Scientist: The target is the alpha fucosidase A-like C-terminal domain-containing protein from Lentinula: MILQSHNGEIHLLPAIPQSWTQGSVSGLRARGGFTLDISWSGGVLSSATLTSTVGTFARIRYNGIAIDLSVRRNDSVILRSSDFL

The starting antibody Fv, numbered sequentially along each chain, is: VH: EVQLVESGGGLVQPGGSLRLSCVASGLTGPELRTSWVRQAPGKGLEWVSAIFNREGPTYYSDSVKGRFTISRDSSMNTLYLQMDSLRVEDTAVYFCARRVRPQYQIPGQPPKRTEYWGQGTLVTVSS VL: QSVVTQPPSVSAAPGQKVTISCSGGSFFLGVSDVSWYQQLPGTAPKLLIYDNNQRASGIPDRFSGSKSGTSATLDITGLQTGDEADYYCGTGDLAKHELVFGGGTKLTVL

The predicted pose of the binder on its target:
């Protein structure tokens, strides 16, 4: 599971298998009008690019930590594992 | 101008208690993480504890777990470290450090993450 | 006794380049991005580099960082006498939600 976006949160890599040592996916849609590009290496989040298409507020969760973001419509924010630690 | 000011350090006997405070001013944007980091005289940096967001979660190093408690006041301007059952090896300068992220992205500028540190408060545990 | 090791000291002449390493072995497979801190004598640490290679605000580009596999490096070019300090790498153990610092490296500018 690379992305979950219910219950008011966007949850990055909620159930990544240990065998997934490197990978990426782009263009994932999330509730609230966001698109995500996500990459990982060594089973750890490398980057996630959150792009607003409609929404301007998002709560993002990774590794048990949630953060709140404001982003202008049509702008992007880049997140890394250090944002959740 | 962002400033973090620690206070509450001092001399205490083993088994005693102290409460450290860290008062922040000038911060803008949402806070990601606030930590206590200590440095024994002549030694390196050692992470002690962190708190995320307004209410947690909280985390502790194994060396202090069960003895120290990190918390905030209701206004969120002040971070505390309650230190109980103090030991000689807890002698150190205690720094608070805050990591923040801008609440709003400015077009044409990459988002900046920054980390602010106070100047520290000395805790000496000695009989 | 950190799981992340740094050389205890490095030195070079003014104007030269120095590289400080930060090694974690297999521990680095489960960590967050790496940060670097400068601590001048008698002062608090100051963030130099975050997210492996991003300079903090106000840090000149003669400071640079990288992370590869099981290690990270801080490069300082154009050394100045004011660069004499202790340098720490820092990272996060994602499984334990703990921050970890290297043991520190004393830089002497000869």
């Amino acid at each position: 599971m690379i992305l979950q976006s219910h219950n008011g949160e966007i949850h990055l890599l909620p159930a990544i298998p240990q065998s997934w040592t490197q990978g990426s996916v782009s263009g994932l849609r999330a509730r609230g009008g966001f698109t995500l590009d996500i990459s990982w290496s060594g089973g750890v989040l490398s980057s996630a690019t959150l792009t607003s298409t409609v929404g301007t507020f998002a709560r993002i969760r990774y590794n048990g930590i949630a953060i709140d973001l404001s982003v202008r419509r049509n702008d992007s924010v880049i997140l890394r594992s250090s944002d959740f630690l | 101008e962002v400033q973090l000011v620690e206070s509450g350090g001092g001399l205490v006997q083993p088994g005693g208690s102290l409460r450290l405070s860290c008062v922040a001013s000038g911060l803008t944007g949402p806070e990601l993480r606030t930590s206590w980091v200590r440095q024994a005289p002549g030694k390196g940096l050692e992470w002690v504890s962190a708190i995320f967001n307004r209410e947690g979660p909280t985390y502790y190093s194994d060396s202090v777990k069960g003895r120290f408690t990190i918390s905030r006041d209701s206004s969120m301007n002040t971070l505390y470290l309650q230190m109980d059952s103090l030991r000689v090896e807890d002698t150190a300068v205690y720094f608070c450090a805050r990591r923040v992220r801008p609440q709003y992205q400015i077009p044409g500028q990459p988002p900046k993450r920054t980390e602010y540190w106070g100047q520290g408060t000395l805790v000496t545990v000695s009989s | 006794q950190s799981v992340v090791t740094q050389p205890p000291s490095v030195s070079a002449a003014p104007g030269q380049k120095v590289t400080i390493s930060c090694s974690g072995g297999s521990f680095f497979l489960g960590v967050s991005d790496v940060s670097w801190y400068q601590q001048l004598p008698g002062t608090a640490p100051k963030l130099l580099i975050y997210d492996n290679n991003q300079r903090a605000s106000g840090i000149p580009d003669r400071f640079s960082g990288s992370k590869s596999g099981t290690s990270a490096t801080l490069d300082i070019t154009g050394l100045q006498t004011g660069d004499e300090a202790d340098y720490y790498c820092g990272t996060g153990d994602l499984a334990k939600h703990e921050l970890v610092f290297g043991g520190g490296t004393k830089l002497t500018v000869l």

Colleague: All structures and binding effects here are model predictions, and experiments might show otherwise.

Scientist: Does heavy-chain p.Arg54Thr/p.Ile106Gly with light-chain p.Leu94Phe gain or lose affinity?

Colleague: It gains predicted affinity and becomes the running best. Light-chain Phe94 keeps leucine's contacts with target Val44, Ser81 and Leu85, and its larger ring may fill that patch better. Heavy-chain position 54 stays out of contact, and Gly106 only grazes target Ser76. The pose also shifts, so no single change earns the credit.

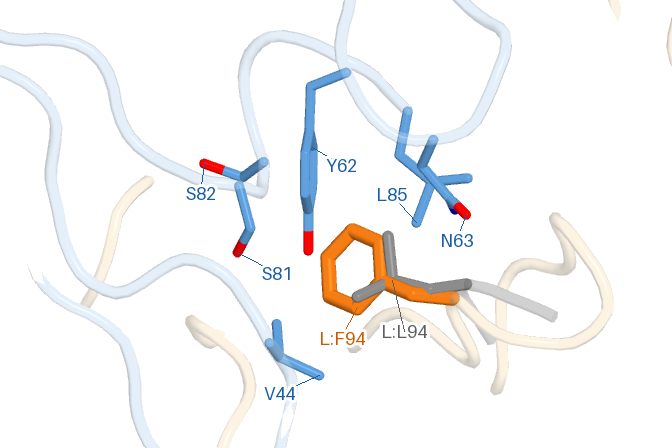
Light-chain p.Leu94Phe near target Val44, Ser81 and Leu85, with the old side chain gray, the new orange and target residues blue. Each close-up shows one of several predicted models, with close polar atoms joined by dashes; some don't hold up in repeat predictions, and the text doesn't count them.

Scientist: Would heavy-chain p.Leu32Met/p.Tyr104Lys with light-chain p.Asp33Ser make a stronger or weaker binder?

Colleague: Much weaker, in the prediction. Heavy-chain Met32 reaches target Asp83, but Lys104 loses tyrosine's packing on target Ser70, Val71 and Val77. Uncharged light-chain Ser33 gives up the salt bridge to target Arg80.

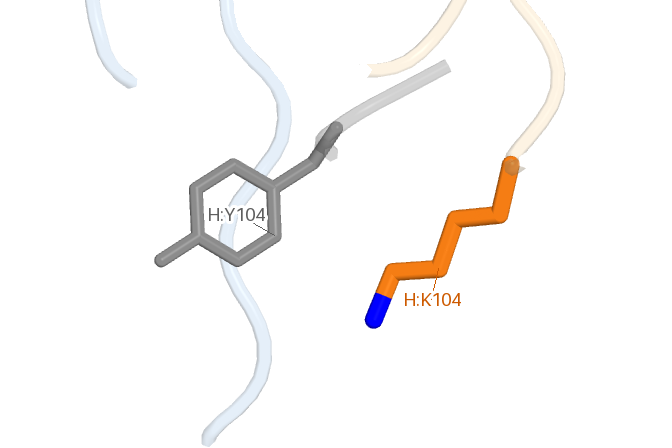
Heavy-chain p.Tyr104Lys, with the old binder overlaid on the new pose and no target residue close enough to draw.

Scientist: How does heavy-chain p.Pro30Ile/p.Phe52Tyr with light-chain p.Asp33Pro bind?

Colleague: More weakly than the running best, as modelled. Heavy-chain Ile30 adds contact with target Leu69, and Tyr52 packs as phenylalanine does. Light-chain Pro33 trades the bonds to target Arg80 and Ser82 for packing, while the shifted pose costs heavy-chain Arg99 its bonds to the target's tail.

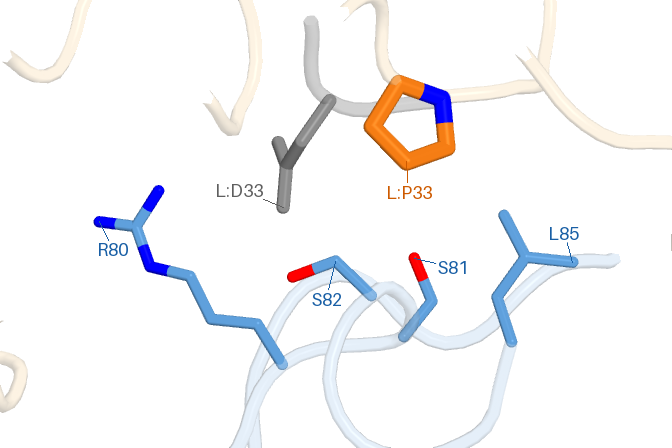
Light-chain p.Asp33Pro near target Arg80, Ser82 and Leu85.

Scientist: Does heavy-chain p.Phe52Gln/p.Pro107Val with light-chain p.Glu98Arg hurt binding?

Colleague: Yes, predicted binding suffers badly. Heavy-chain Phe52 packs against target Ile65 and Leu85; glutamine swaps the latter contact for a backbone hydrogen bond, perhaps a poor trade beside hydrophobic side chains. The other two positions keep their contacts.

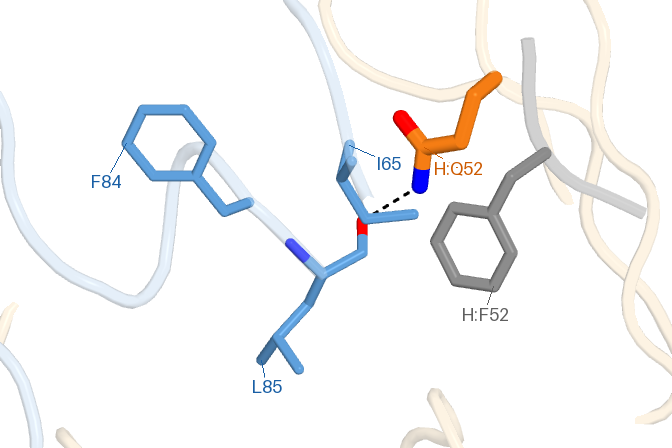
Heavy-chain p.Phe52Gln near target Ile65, Phe84 and Leu85.

Scientist: Does heavy-chain p.Tyr104Leu with light-chain p.Asp33Tyr/p.His97Asn favour or disfavour binding?

Colleague: It strongly disfavours computed binding. Light-chain Asn97 loses histidine's hydrogen bonds to target Asn63, and Tyr33 cannot supply the charge pairing with target Arg80. Heavy-chain Leu104 touches only target Asp75.

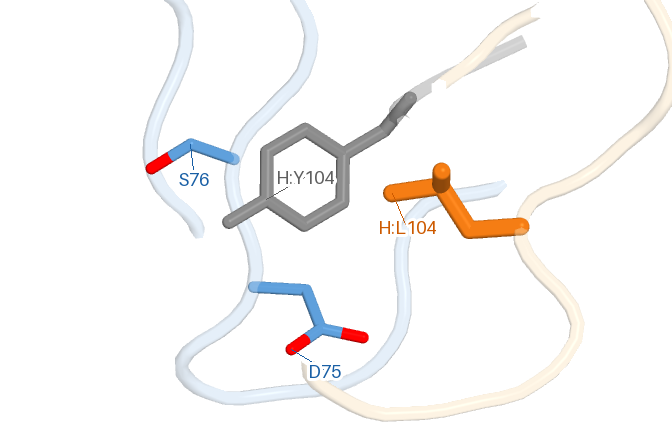
Heavy-chain p.Tyr104Leu near target Asp75 and Ser76, with the old binder overlaid on the new pose.

Scientist: Does heavy-chain p.Tyr104Ser with light-chain p.Asp51Tyr gain or lose affinity?

Colleague: Neither; predicted affinity is about conserved, and the running best stays. Heavy-chain Ser104 sheds most of tyrosine's contacts. Light-chain Tyr51 replaces a like-charge encounter with target Asp83 with a hydrogen bond. That may compensate, or Tyr104 may matter little in this pose.

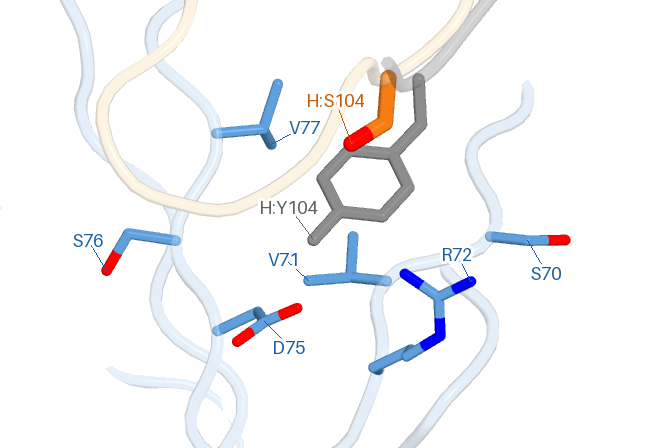
Heavy-chain p.Tyr104Ser near target Ser70, Val71, Asp75 and Val77.

Scientist: Is heavy-chain p.Arg33Lys with light-chain p.Asp33His/p.Leu99Thr stronger or weaker?

Colleague: Weaker, by prediction. Heavy-chain Lys33 preserves arginine's hold on target Leu85, but the shorter light-chain Thr99 no longer reaches that leucine. Light-chain His33 hydrogen-bonds to target Ser81 and packs against Arg80 without the salt bridge.

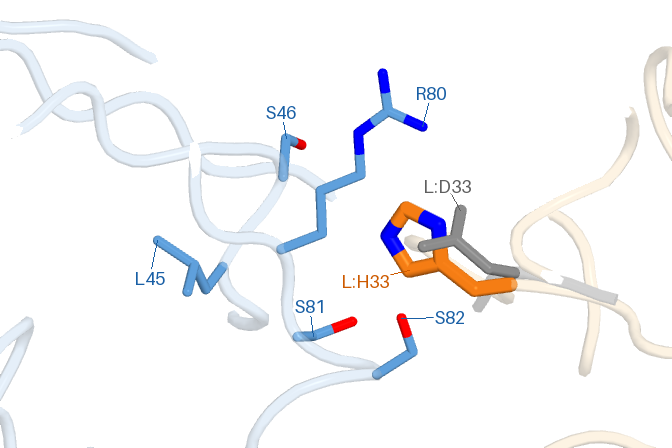
Light-chain p.Asp33His near target Arg80, Ser81 and Ser82.

Scientist: Describe how heavy-chain p.Phe52Arg/p.Pro102Asn/p.Tyr104Ser binds.

Colleague: Far more weakly than the running best, the model suggests. Heavy-chain Arg52 exchanges packing on target Leu85 for backbone hydrogen bonds, Asn102 loses proline's contacts with target Ile67 and Asp83, and Ser104 makes only glancing contact. Lost nonpolar packing is a plausible cause.

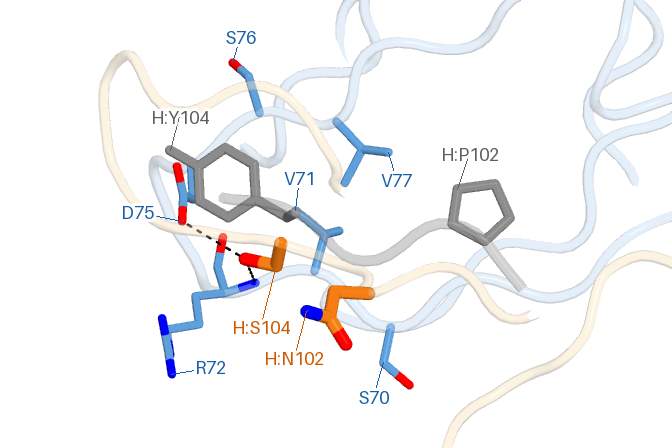
Heavy-chain p.Pro102Asn/p.Tyr104Ser with target Ser70, Val71, Asp75 and Val77, the old binder overlaid on the new pose.

Scientist: Is binding hurt by heavy-chain p.Leu32Trp/p.Phe52Gln/p.Asn53Glu?

Colleague: Yes, severely, as computed. Heavy-chain Trp32 gains packing along target Ile65 to Ile67, but Gln52 again loses target Leu85. Heavy-chain Glu53 forfeits a hydrogen bond to the target Ala66 backbone and brings negative charge near Asp68, probably repelling it.

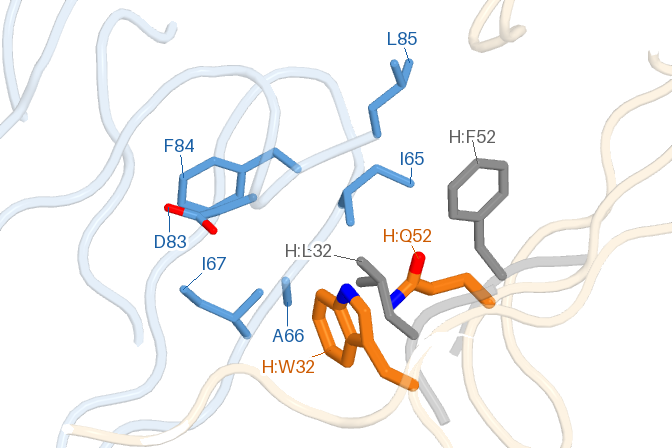
Heavy-chain p.Leu32Trp/p.Phe52Gln near target Ile65, Ala66, Ile67 and Leu85.

Scientist: Is binding favoured by heavy-chain p.Pro107Gly/p.Gly108Ser?

Colleague: It is heavily disfavoured in the prediction. This part of CDR-H3 loses both proline's packing on target Asp75 and Gly108's backbone hydrogen bond with target Ser76. That bond also disappears in step six without a net penalty, so its loss is probably not the whole explanation.

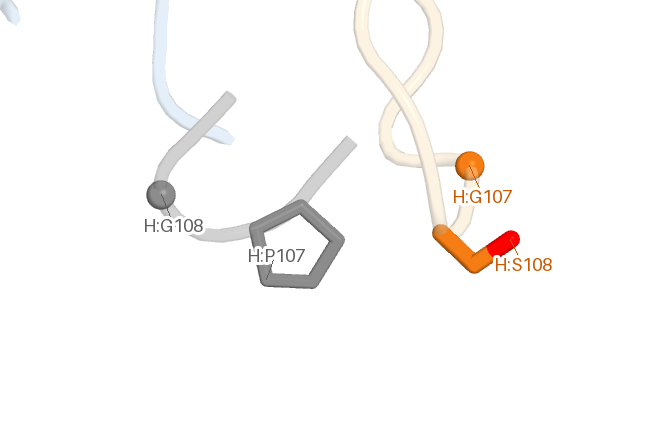
Heavy-chain p.Pro107Gly/p.Gly108Ser, with the old binder overlaid on the new pose and no target residue close enough to draw.

Scientist: Does affinity rise or fall with heavy-chain p.Asn53Pro/p.Tyr104Phe and light-chain p.Asp33Pro?

Colleague: Neither; predicted affinity is similar, and the running best stays. Heavy-chain positions 53 and 104 lose their contacts, and light-chain position 33 its salt bridge. In the shifted pose, heavy-chain Thr54 meets target Arg59, Ala66 and Asp68, which may compensate. The lost contacts therefore seem replaceable.

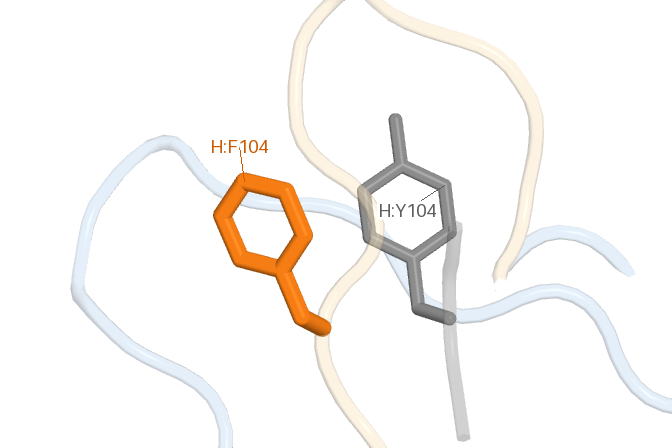
Heavy-chain p.Tyr104Phe, with the old binder overlaid on the new pose and no target residue close enough to draw.

Scientist: Would you call heavy-chain p.Pro107Thr with light-chain p.Asn52Tyr/p.Gly92Ser stronger or weaker?

Colleague: Weaker, as modelled. Heavy-chain Thr107 still touches target Asp75, light-chain Tyr52 loses only a faint contact with target Arg80, and light-chain Ser92 packs more fully on target Leu85. These contacts don't explain the decline.

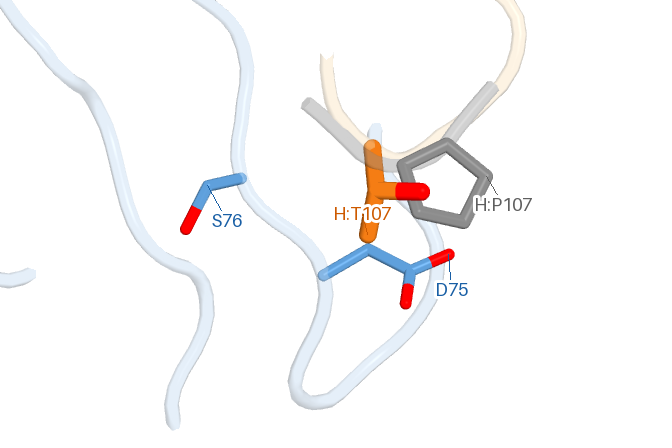
Heavy-chain p.Pro107Thr near target Asp75 and Ser76.

Scientist: How does light-chain p.Asp33Glu/p.Gly92Glu compare with the running best?

Colleague: It is expected to bind far more weakly. Light-chain Glu33 keeps the charge yet loses the salt bridge to target Arg80, suggesting that length matters. Light-chain Glu92 puts an acid against target Leu85, possibly crowding out light-chain Leu99, which loses that contact.

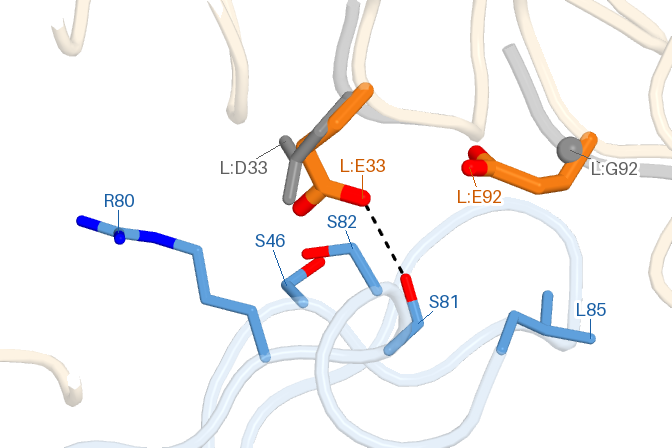
Light-chain p.Asp33Glu/p.Gly92Glu near target Arg80, Ser81, Ser82 and Leu85.

Scientist: Does heavy-chain p.Pro107Gly with light-chain p.Val31Gly hurt binding?

Colleague: No, it helps predicted binding and becomes the running best. Both glycines trade packing for hydrogen bonds from their backbones: heavy-chain Gly107 to target Asp75 and Ser76, and light-chain Gly31 to target Ser41 and Ser81. Removing side chains may let the loops approach closer. Heavy-chain Tyr104 also gains target Leu69 and Leu79. Gly107 makes no steady contact when paired with Ser108 in step ten, so its role seems to depend on context.

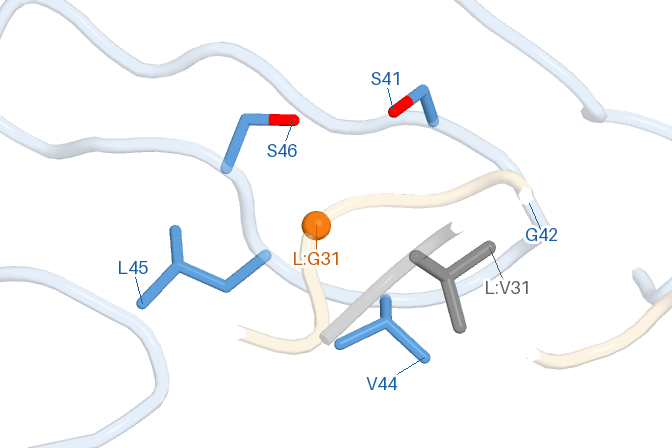
Light-chain p.Val31Gly near target Ser41, Gly42 and Val44.

Scientist: Does heavy-chain p.Asn53Gly/p.Gln103Phe/p.Gln105Ser favour or disfavour binding?

Colleague: It greatly disfavours computed binding. Heavy-chain Gly53 loses the hydrogen bond to target Ala66, while Phe103 and Ser105 add only marginal contacts. Between those two, Tyr104 loses its packing on target Leu79 and its bond to Asp83, so its neighbours may help position it.

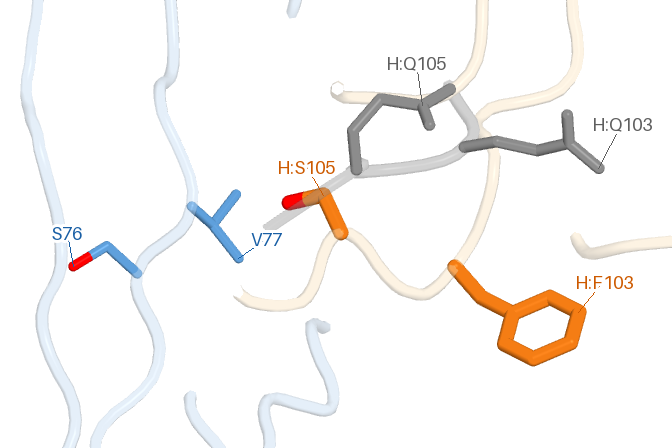
Heavy-chain p.Gln103Phe/p.Gln105Ser with target Ser76 and Val77.

Scientist: Does heavy-chain p.Gly106Phe with light-chain p.Phe94Gln gain or lose affinity?

Colleague: It loses much predicted affinity. Light-chain Gln94 adds hydrogen bonds but gives up the ring's packing on target Tyr62 and Asn63. Bulky heavy-chain Phe106 meets target Arg72, while Tyr104 again loses target Leu79 and Asp83. Either change could be responsible.

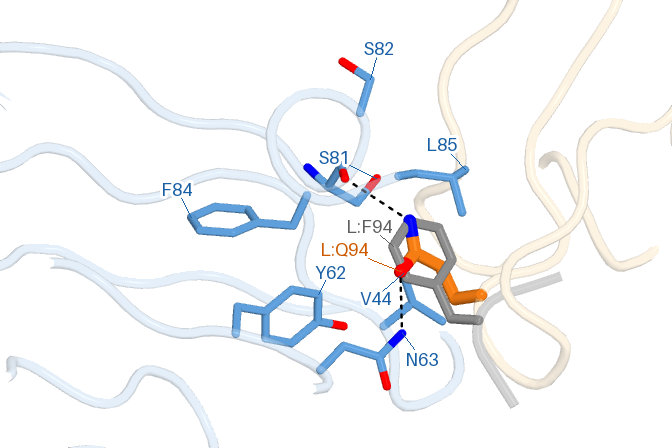
Light-chain p.Phe94Gln near target Val44, Tyr62, Asn63, Ser81 and Leu85.

Scientist: Which design is best overall?

Colleague: The one from step fourteen, carrying heavy-chain p.Arg54Thr/p.Ile106Gly/p.Pro107Gly and light-chain p.Val31Gly/p.Leu94Phe. It is predicted to bind far better than the start, with a confidently modelled interface: VH: EVQLVESGGGLVQPGGSLRLSCVASGLTGPELRTSWVRQAPGKGLEWVSAIFNTEGPTYYSDSVKGRFTISRDSSMNTLYLQMDSLRVEDTAVYFCARRVRPQYQGGGQPPKRTEYWGQGTLVTVSS VL: QSVVTQPPSVSAAPGQKVTISCSGGSFFLGGSDVSWYQQLPGTAPKLLIYDNNQRASGIPDRFSGSKSGTSATLDITGLQTGDEADYYCGTGDFAKHELVFGGGTKLTVL

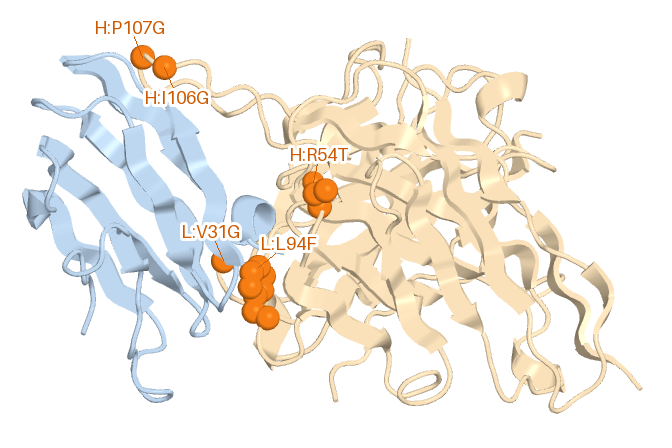
The whole final complex, with the target pale blue, the binder pale orange and side chains differing from the start as orange spheres.

Scientist: What does this target want from a binder?

Colleague: The predictions favour nonpolar packing around target Val44, Ile65 and Leu85, supplied by heavy-chain Phe52 and light-chain Phe94 and Leu99, with a basic heavy-chain residue 33 bonding to the Leu85 backbone. Target Arg80 to Asp83 suits polar partners: a short acid at light-chain 33 and heavy-chain Arg113. Light-chain His97 and heavy-chain Asn53 hydrogen-bond to target Asn63 and Ala66. Glycines at heavy-chain 106 and 107 and light-chain 31 appear to allow close backbone contact, with heavy-chain Tyr104 packing on target Leu69, Val77 and Leu79.

They argue against glutamine or arginine at heavy-chain 52, an acid near target Asp68, side chains at light-chain 92, and disturbing the final CDR-H3 around Tyr104. Because the changes come in groups, each single-position preference remains an inference.